# Fitting a minibinder to Sen15

The binder covers an exposed strand of its target, the largely hydrophobic surface beside it and part of a neighbouring helix. The target is a Debaryomycetaceae protein containing the domain of tRNA-splicing endonuclease subunit Sen15.

Target sequence: MTSTLPFTSSLIDQVRLNLIHYNLWTNVEKYESENILSGLPKEKLTNTDVDITKEWIIPRTLTDSKLSVLQINSFFKTITKLNNEVRPKRIILGIVNDDGTVVYYFVHDGITKPRQN

Starting binder, 65 residues: EAEMRRRIRILLALLDPRGGNPFTQRLTEIRDERGRLIAADVEIRSVDNPDLGYRIHVPDPRELQ

Modelled complex:
Amino acid sequence: MTSTLPFTSSLIDQVRLNLIHYNLWTNVEKYESENILSGLPKEKLTNTDVDITKEWIIPRTLTDSKLSVLQINSFFKTITKLNNEVRPKRIILGIVNDDGTVVYYFVHDGITKPRQN
Amino acid sequence: EAEMRRRIRILLALLDPRGGNPFTQRLTEIRDERGRLIAADVEIRSVDNPDLGYRIHVPDPRELQ
């Protein structure tokens, strides 16, 4: 019964709780109308990160609409407005699966050539 | 390796271009010296505007859960 909560919080709240309780993020803020989260990771997210900075998270499910390049561009534009007109270097997709797990993907702004020579 | 492949499949399913938004996809698997799959990149690029694109990184599951 209590291991699953079918009438629990929204998708944004599920990802928010995952960031706070499983990943130990701090300063997690909910932007309800935009369906966006921001927060400060406990530690560097990747080996190439120089420091720990505010990150932006888009919660979604697999049954939501498919993502396109145009929709991702819209996410970056919206986040830029929320981030005092500073476009972030990346945003994070937080995908909630049917089993309640959350999988995260890093969406880097633009295509770089670290793998293309 | 099984979990990395699952996360890659989830991402590719999420990005399915059947919705009529024309973009290309390129998957690059990242392996260590022993051949183990440790990460992946999916590059997406607008067909109509090649300057508009993103690199989506699938991290090692142990880095962010």

The binder's third strand pairs with the backbone of target F106, H108 and G110, while its helix lies across target L62, I95 and Y105. All structures and outcomes here come from computation, not measurement. Each mutant carries edits to the incumbent, the best binder design so far.

## Mutant 1

Problem: Binder helix residue R7 touches target V103 and hydrogen-bonds through its backbone to target Y105, while first-strand T28 has no steady contact. What does R7L/T28E do?

Solution: Predicted affinity is about unchanged, and the incumbent stays. Leucine keeps the arginine's contacts, suggesting that they need no positive charge. Binder R6 loses its salt bridge to target D99.

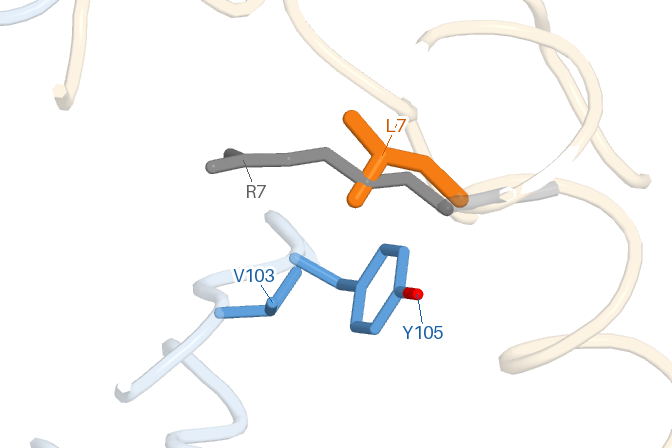
R7L beside target V103 and Y105, with the old side chain gray, the new one orange and target residues blue. In every panel, a dashed line is a polar contact in that particular model; some don't hold up in repeat predictions, and the text doesn't count them.

## Mutant 2

Problem: Binder Y54, on the third strand, nestles among target V69, I72, N73, F76, V107 and D109. In the binder's tail, L64 touches target N23, Y104 and F106. How does Y54V/L64M fare?

Solution: It ranks about the same and is dropped. Valine reaches only target I72 and V107, while methionine trades target N23 for W25. A loss at one site might offset a gain at the other.

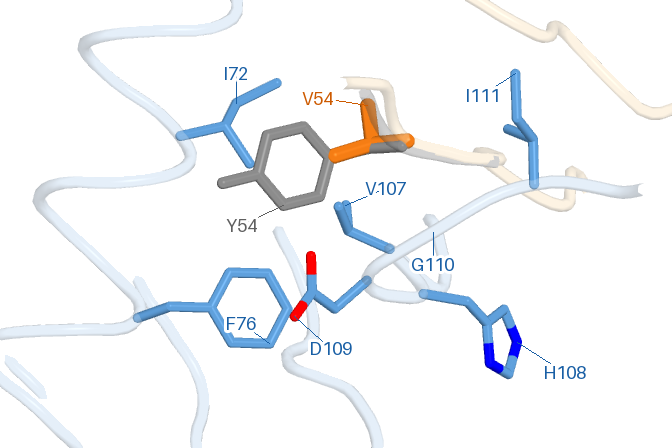
Y54V with target I72, F76 and V107.

## Mutant 3

Problem: Binder helix residue L14 rests against target L62, L67 and I95, while loop residue R18 has no lasting contact. What follows from L14Q/R18A?

Solution: The predicted effect is neutral, so neither edit is kept. Glutamine still touches target I95 and hydrogen-bonds to target R60 and the T61 backbone, perhaps compensating for lost hydrophobic contact.

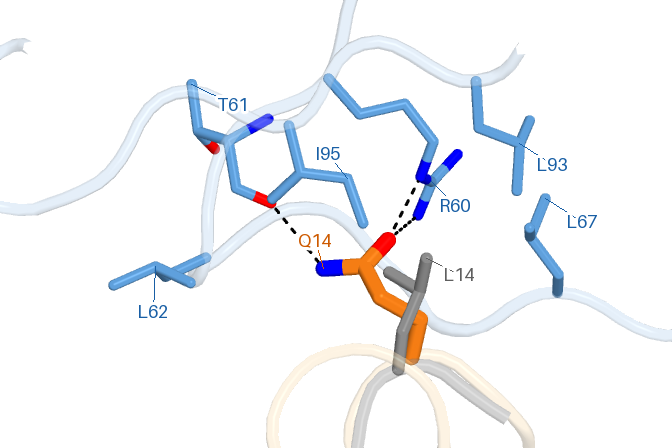
L14Q with target R60, T61, L62 and I95.

## Mutant 4

Problem: On the binder's helix, R7 meets target V103 and Y105, and A13 meets target K66. On its third strand, L52 touches target V69 and N73, and H57 pairs with target F106. How does R7H/A13E/L52E/H57E compare?

Solution: Predicted affinity decreases, and the incumbent stays. Binder E13 and E57 form salt bridges with target K66 and R115 respectively, but binder V58 loses target Y105 and binder P59 loses target F106. Shifted packing and the cost of desolvating glutamates may outweigh the new bridges.

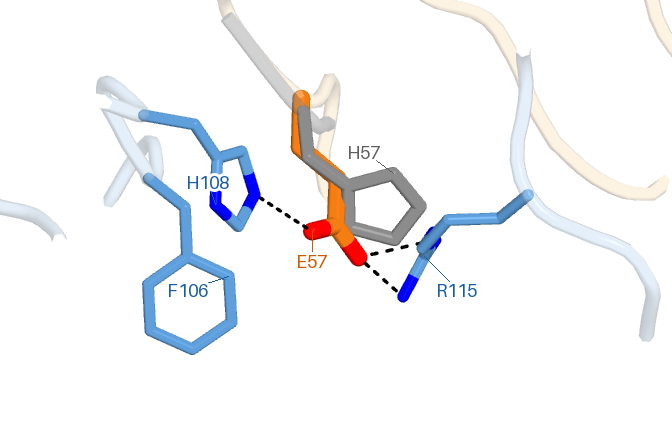
H57E with target F106, H108 and R115.

## Mutant 5

Problem: Binder loop residue N49 has no steady contact, and binder L64 lies against target N23, Y104 and F106. What happens with N49H/L64M?

Solution: This is a better predicted binder and becomes the incumbent. Histidine reaches target L70, and flexible methionine settles against target W25, Y104 and F106. Either could help, since neither edit is tested alone.

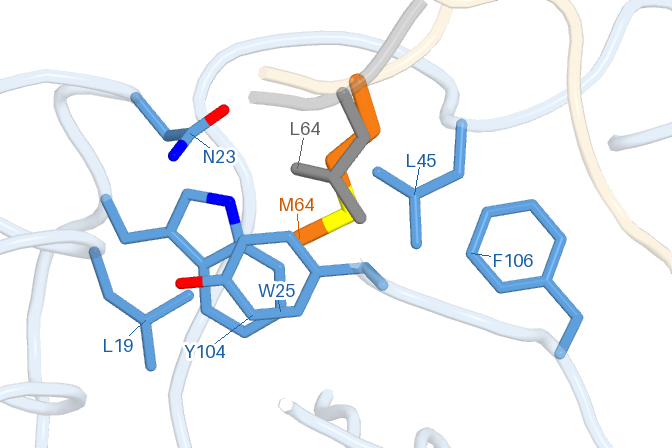
L64M with target N23, W25, Y104 and F106.

## Mutant 6

Problem: Binder Y54 hydrogen-bonds to target N73 from its pocket, while tail residue E63 only grazes target L45 and N47. What is the effect of Y54F/E63V?

Solution: The pair is predicted to stabilize the complex and is carried forward. Phenylalanine keeps the ring's contacts without the hydrogen bonds. Valine lies against target L45 and F106, and binder M64 adds target N23 and L45. A snugger hydrophobic tail is a plausible cause.

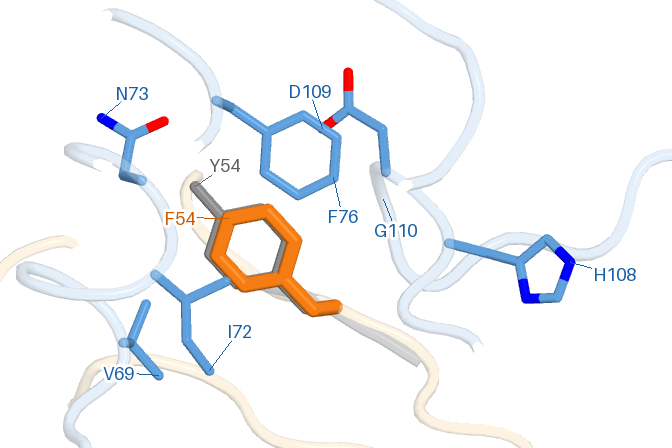
Y54F with target V69, I72, N73 and F76.

## Mutant 7

Problem: Binder loop residue N21 touches target L70, while second-strand I38 makes no regular contact. Where does N21D/I38V rank?

Solution: It ranks about level with the incumbent, which stays. Aspartate hydrogen-bonds to target S68 and the backbone of V69 and L70. Carboxylates generally suit the start of a helix like this one, but no benefit shows here.

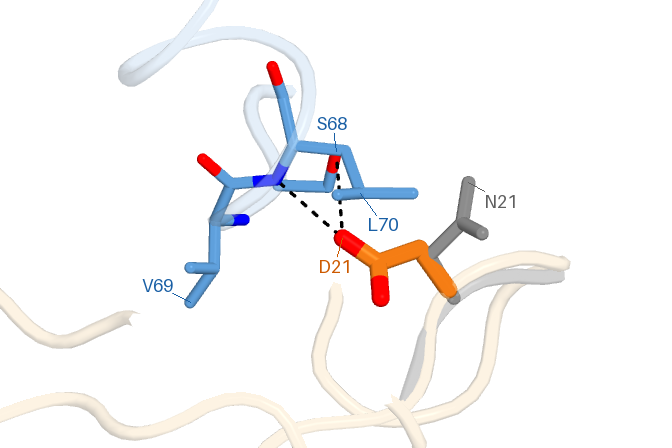
N21D with target S68, V69 and L70.

## Mutant 8

Problem: Binder N21 touches target L70, and second-strand I44 touches target V69. Binder loop residues E1 and D51 lack steady contacts. What does E1S/N21D/I44L/D51E do?

Solution: Predicted affinity increases, and all four edits enter the incumbent. Aspartate again bonds to the backbone of target V69 and L70, and leucine keeps target V69. Because N21D brings no gain in mutant 7, the contacts leave this improvement unexplained.

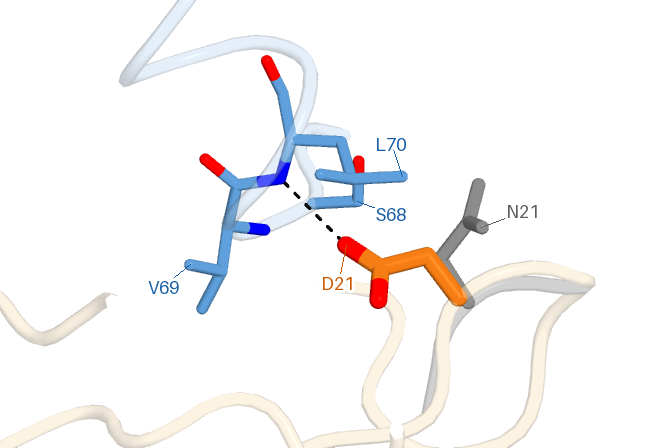
N21D beside target S68, V69 and L70.

## Mutant 9

Problem: Binder helix residue L11 touches target Y105, strand residues F23 and L44 meet target V69, and binder M64 covers the patch around target W25. How does L11E/F23D/L44E/M64A fare?

Solution: It ranks far worse and is discarded. No reliable bound arrangement emerges, so new contacts are unknown. Placing acids against hydrophobic surface while shortening the methionine probably undermines several patches at once.

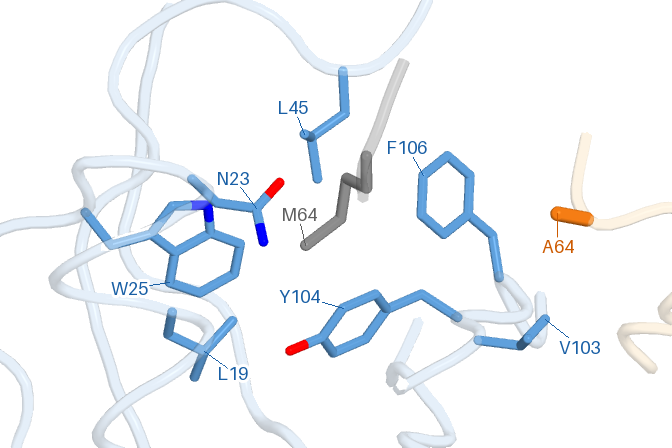
M64A laid onto the incumbent's pose, with target W25, L45, Y104 and F106.

## Mutant 10

Problem: Binder L44 touches target V69, and binder F54 fills the pocket by target I72 and F76. What comes of restoring the starting residues with L44I/F54Y?

Solution: Predicted affinity holds about steady, and the incumbent stays. Packing is preserved, and tyrosine regains its hydrogen bonds to target N73. Both positions seem to accept either similar side chain.

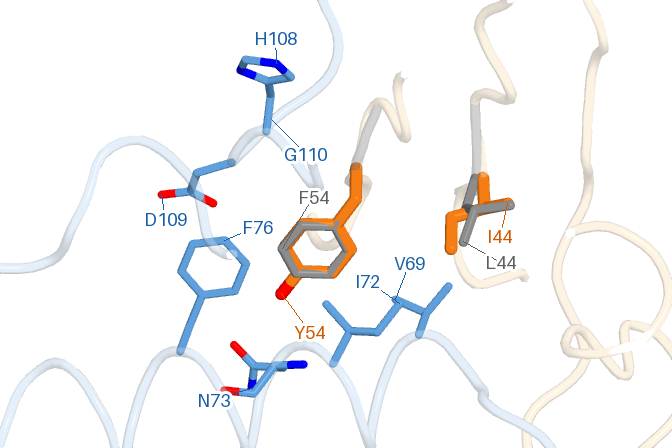
F54Y and L44I with target V69, I72, N73 and F76.

## Mutant 11

Problem: Binder G53 pairs with the backbone of target G110, next to binder F54 in its pocket. What does G53A/F54Y change?

Solution: The predicted effect is neutral, and the edits are dropped. Alanine keeps the pairing and touches target I111, which binder R45 releases. Tyrosine bonds to target N73, again suggesting that its hydroxyl adds little.

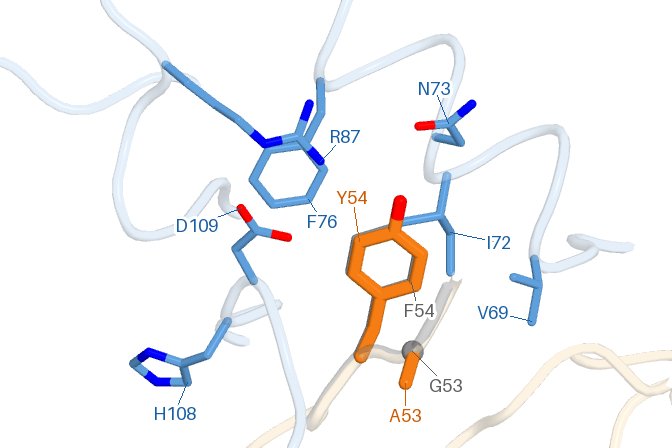
F54Y and G53A with target I72, N73, F76 and D109.

## Mutant 12

Problem: Binder H49 touches target L70, while binder H57 lies against target F106 and pairs with its backbone. How does H49I/H57Y compare?

Solution: It is a much poorer predicted binder and is not kept. Its placement on the target is too uncertain to assign contacts. Tyrosine might crowd the paired strands, or isoleucine might distort the loop, but the two cannot be separated.

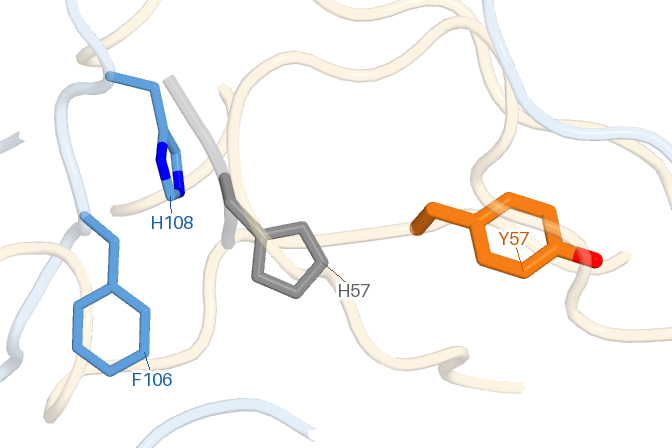
H57Y laid onto the incumbent's pose, with target F106 and H108.

## Mutant 13

Problem: Binder L14 touches target L62 and I95, and loop residue D16 touches target K66. Both bond to the backbone of target L67. What happens with L14R/D16S?

Solution: The ranking hardly moves, and the incumbent stays. The backbone bonds survive, and arginine hydrogen-bonds to the backbone of target L62 and D64. As with glutamine here, polar contacts may replace lost packing.

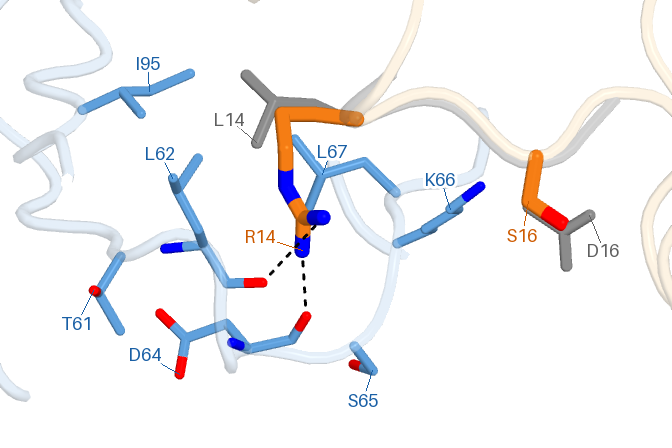
L14R and D16S with target L62, D64, K66 and L67.

## Mutant 14

Problem: Binder R7 rests on target V103 and binder L11 on target Y105, to which both their backbones hydrogen-bond. What follows from R7V/L11W?

Solution: The predicted effect is strongly negative, so the incumbent stays. Valine only brushes target Y105, tryptophan touches target L93 and Y105, and those hydrogen bonds disappear. Binder R6 also loses target D99 and T101. The bulky indole, valine's low helix propensity or both may unseat the helix.

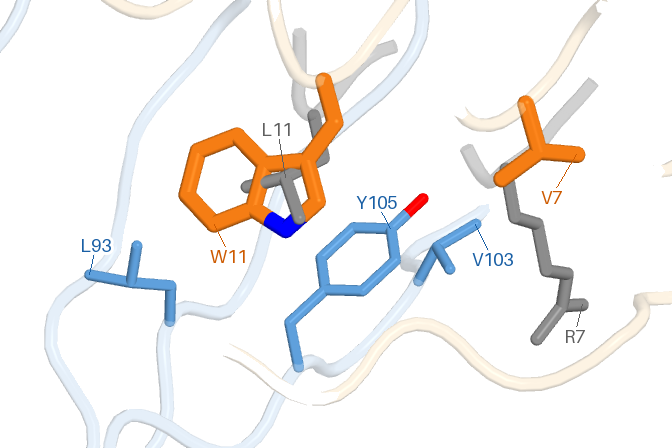
L11W and R7V with target L93, V103 and Y105.

## Mutant 15

Problem: Binder I56, on the third strand, touches target V107, and the backbone of terminal Q65 bonds to target N18 and N23. Where does I56V/Q65S rank?

Solution: It ranks about the same and is set aside. Valine still reaches target V107 and serine retains the bond to target N23, so smaller side chains appear sufficient.

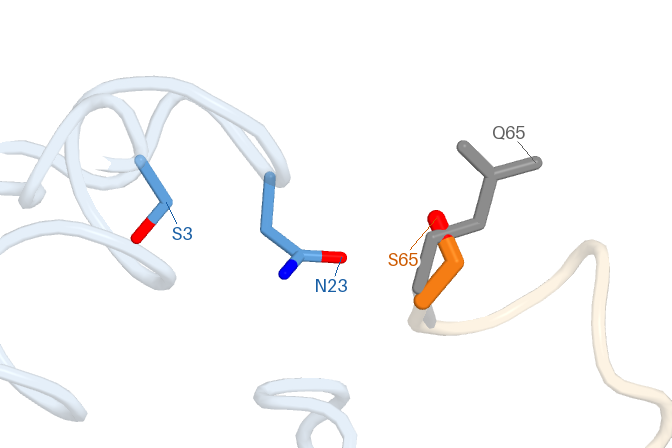
Q65S with target S3 and N23.

## Mutant 16

Problem: On the binder's helix, R7 contacts target V103 and Y105, and I10 leans on target Y105. What does R7M/I10H do?

Solution: Predicted affinity is essentially unchanged, and neither edit is kept. Methionine loses target V103, while histidine touches target L62, I95, V103 and Y105 and hydrogen-bonds to target N97 and Y105. Binder R6 loses its polar contacts, possibly cancelling the gain.

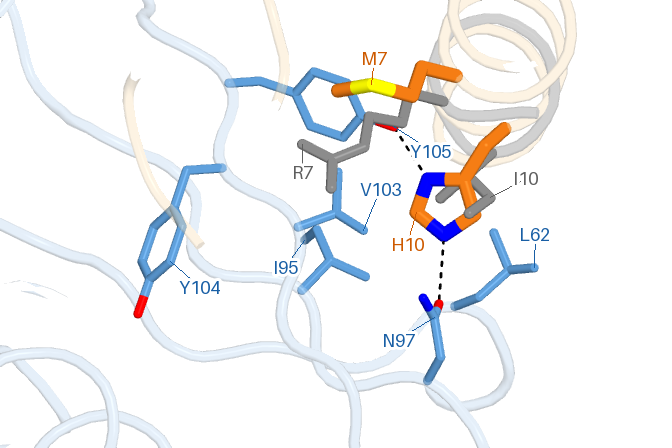
I10H and R7M with target I95, N97, V103 and Y105.

## Mutant 17

Problem: Binder L14 touches target L62 and I95, binder G53 pairs with target G110, binder F54 fills its pocket, and tail residue P59 meets target F106. How does L14Y/G53D/F54H/P59M fare?

Solution: The edits are predicted to destabilize the complex and are dropped. Tyrosine gains target R60, aspartate target I111, and methionine target Y104 and Y105, but histidine retains only target I72 and F76. A polar ring may suit this pocket less than the valine of mutant 2, though any of the edits could contribute.

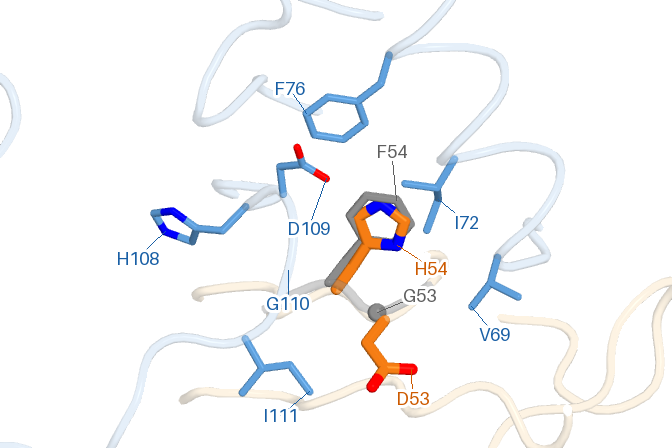
F54H and G53D with target I72, F76, G110 and I111.

## What this target wants

The best design is mutant 8, which ranks far better than the start and carries E1S/N21D/I44L/N49H/D51E/Y54F/E63V/L64M.

Final sequence: SAEMRRRIRILLALLDPRGGDPFTQRLTEIRDERGRLIAADVELRSVDHPELGFRIHVPDPRVMQ

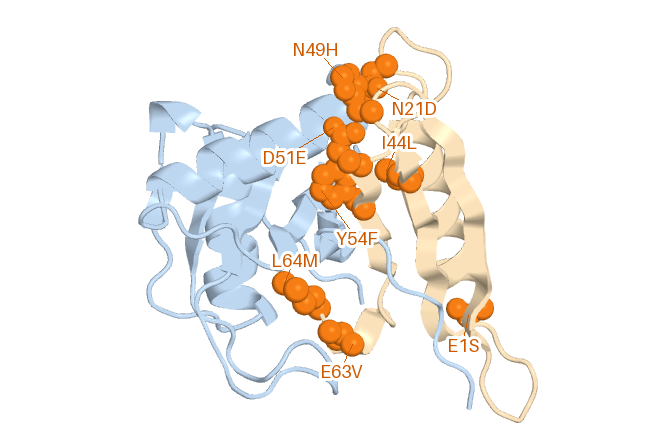
The final complex, with the target pale blue, the binder pale orange and side chains that differ from the start as orange spheres.

The predictions favor a binder strand whose positions 53, 55 and 57 pair with the target's backbone, flanked by hydrophobic contacts. Binder position 54 suits phenylalanine or tyrosine against target I72 and F76, and position 44 suits leucine or isoleucine, joining binder F23 against target V69.

The favored tail has valine at 63 and methionine at 64, covering target W25, L45, Y104 and F106. Binder D21 and H49 meet the target helix around L70. Each arrives with other edits, so individual credit is uncertain.

The binder's helix is favored lying close against target Y105, with leucine at 11. Position 7 appears to tolerate arginine, leucine or methionine, and position 14 accepts long polar side chains.

The predictions disfavor combinations that put acids on hydrophobic patches or histidine at 54, as well as the pairs R7V/L11W and H49I/H57Y. Extra hydrogen bonds and salt bridges do not reliably raise predicted affinity.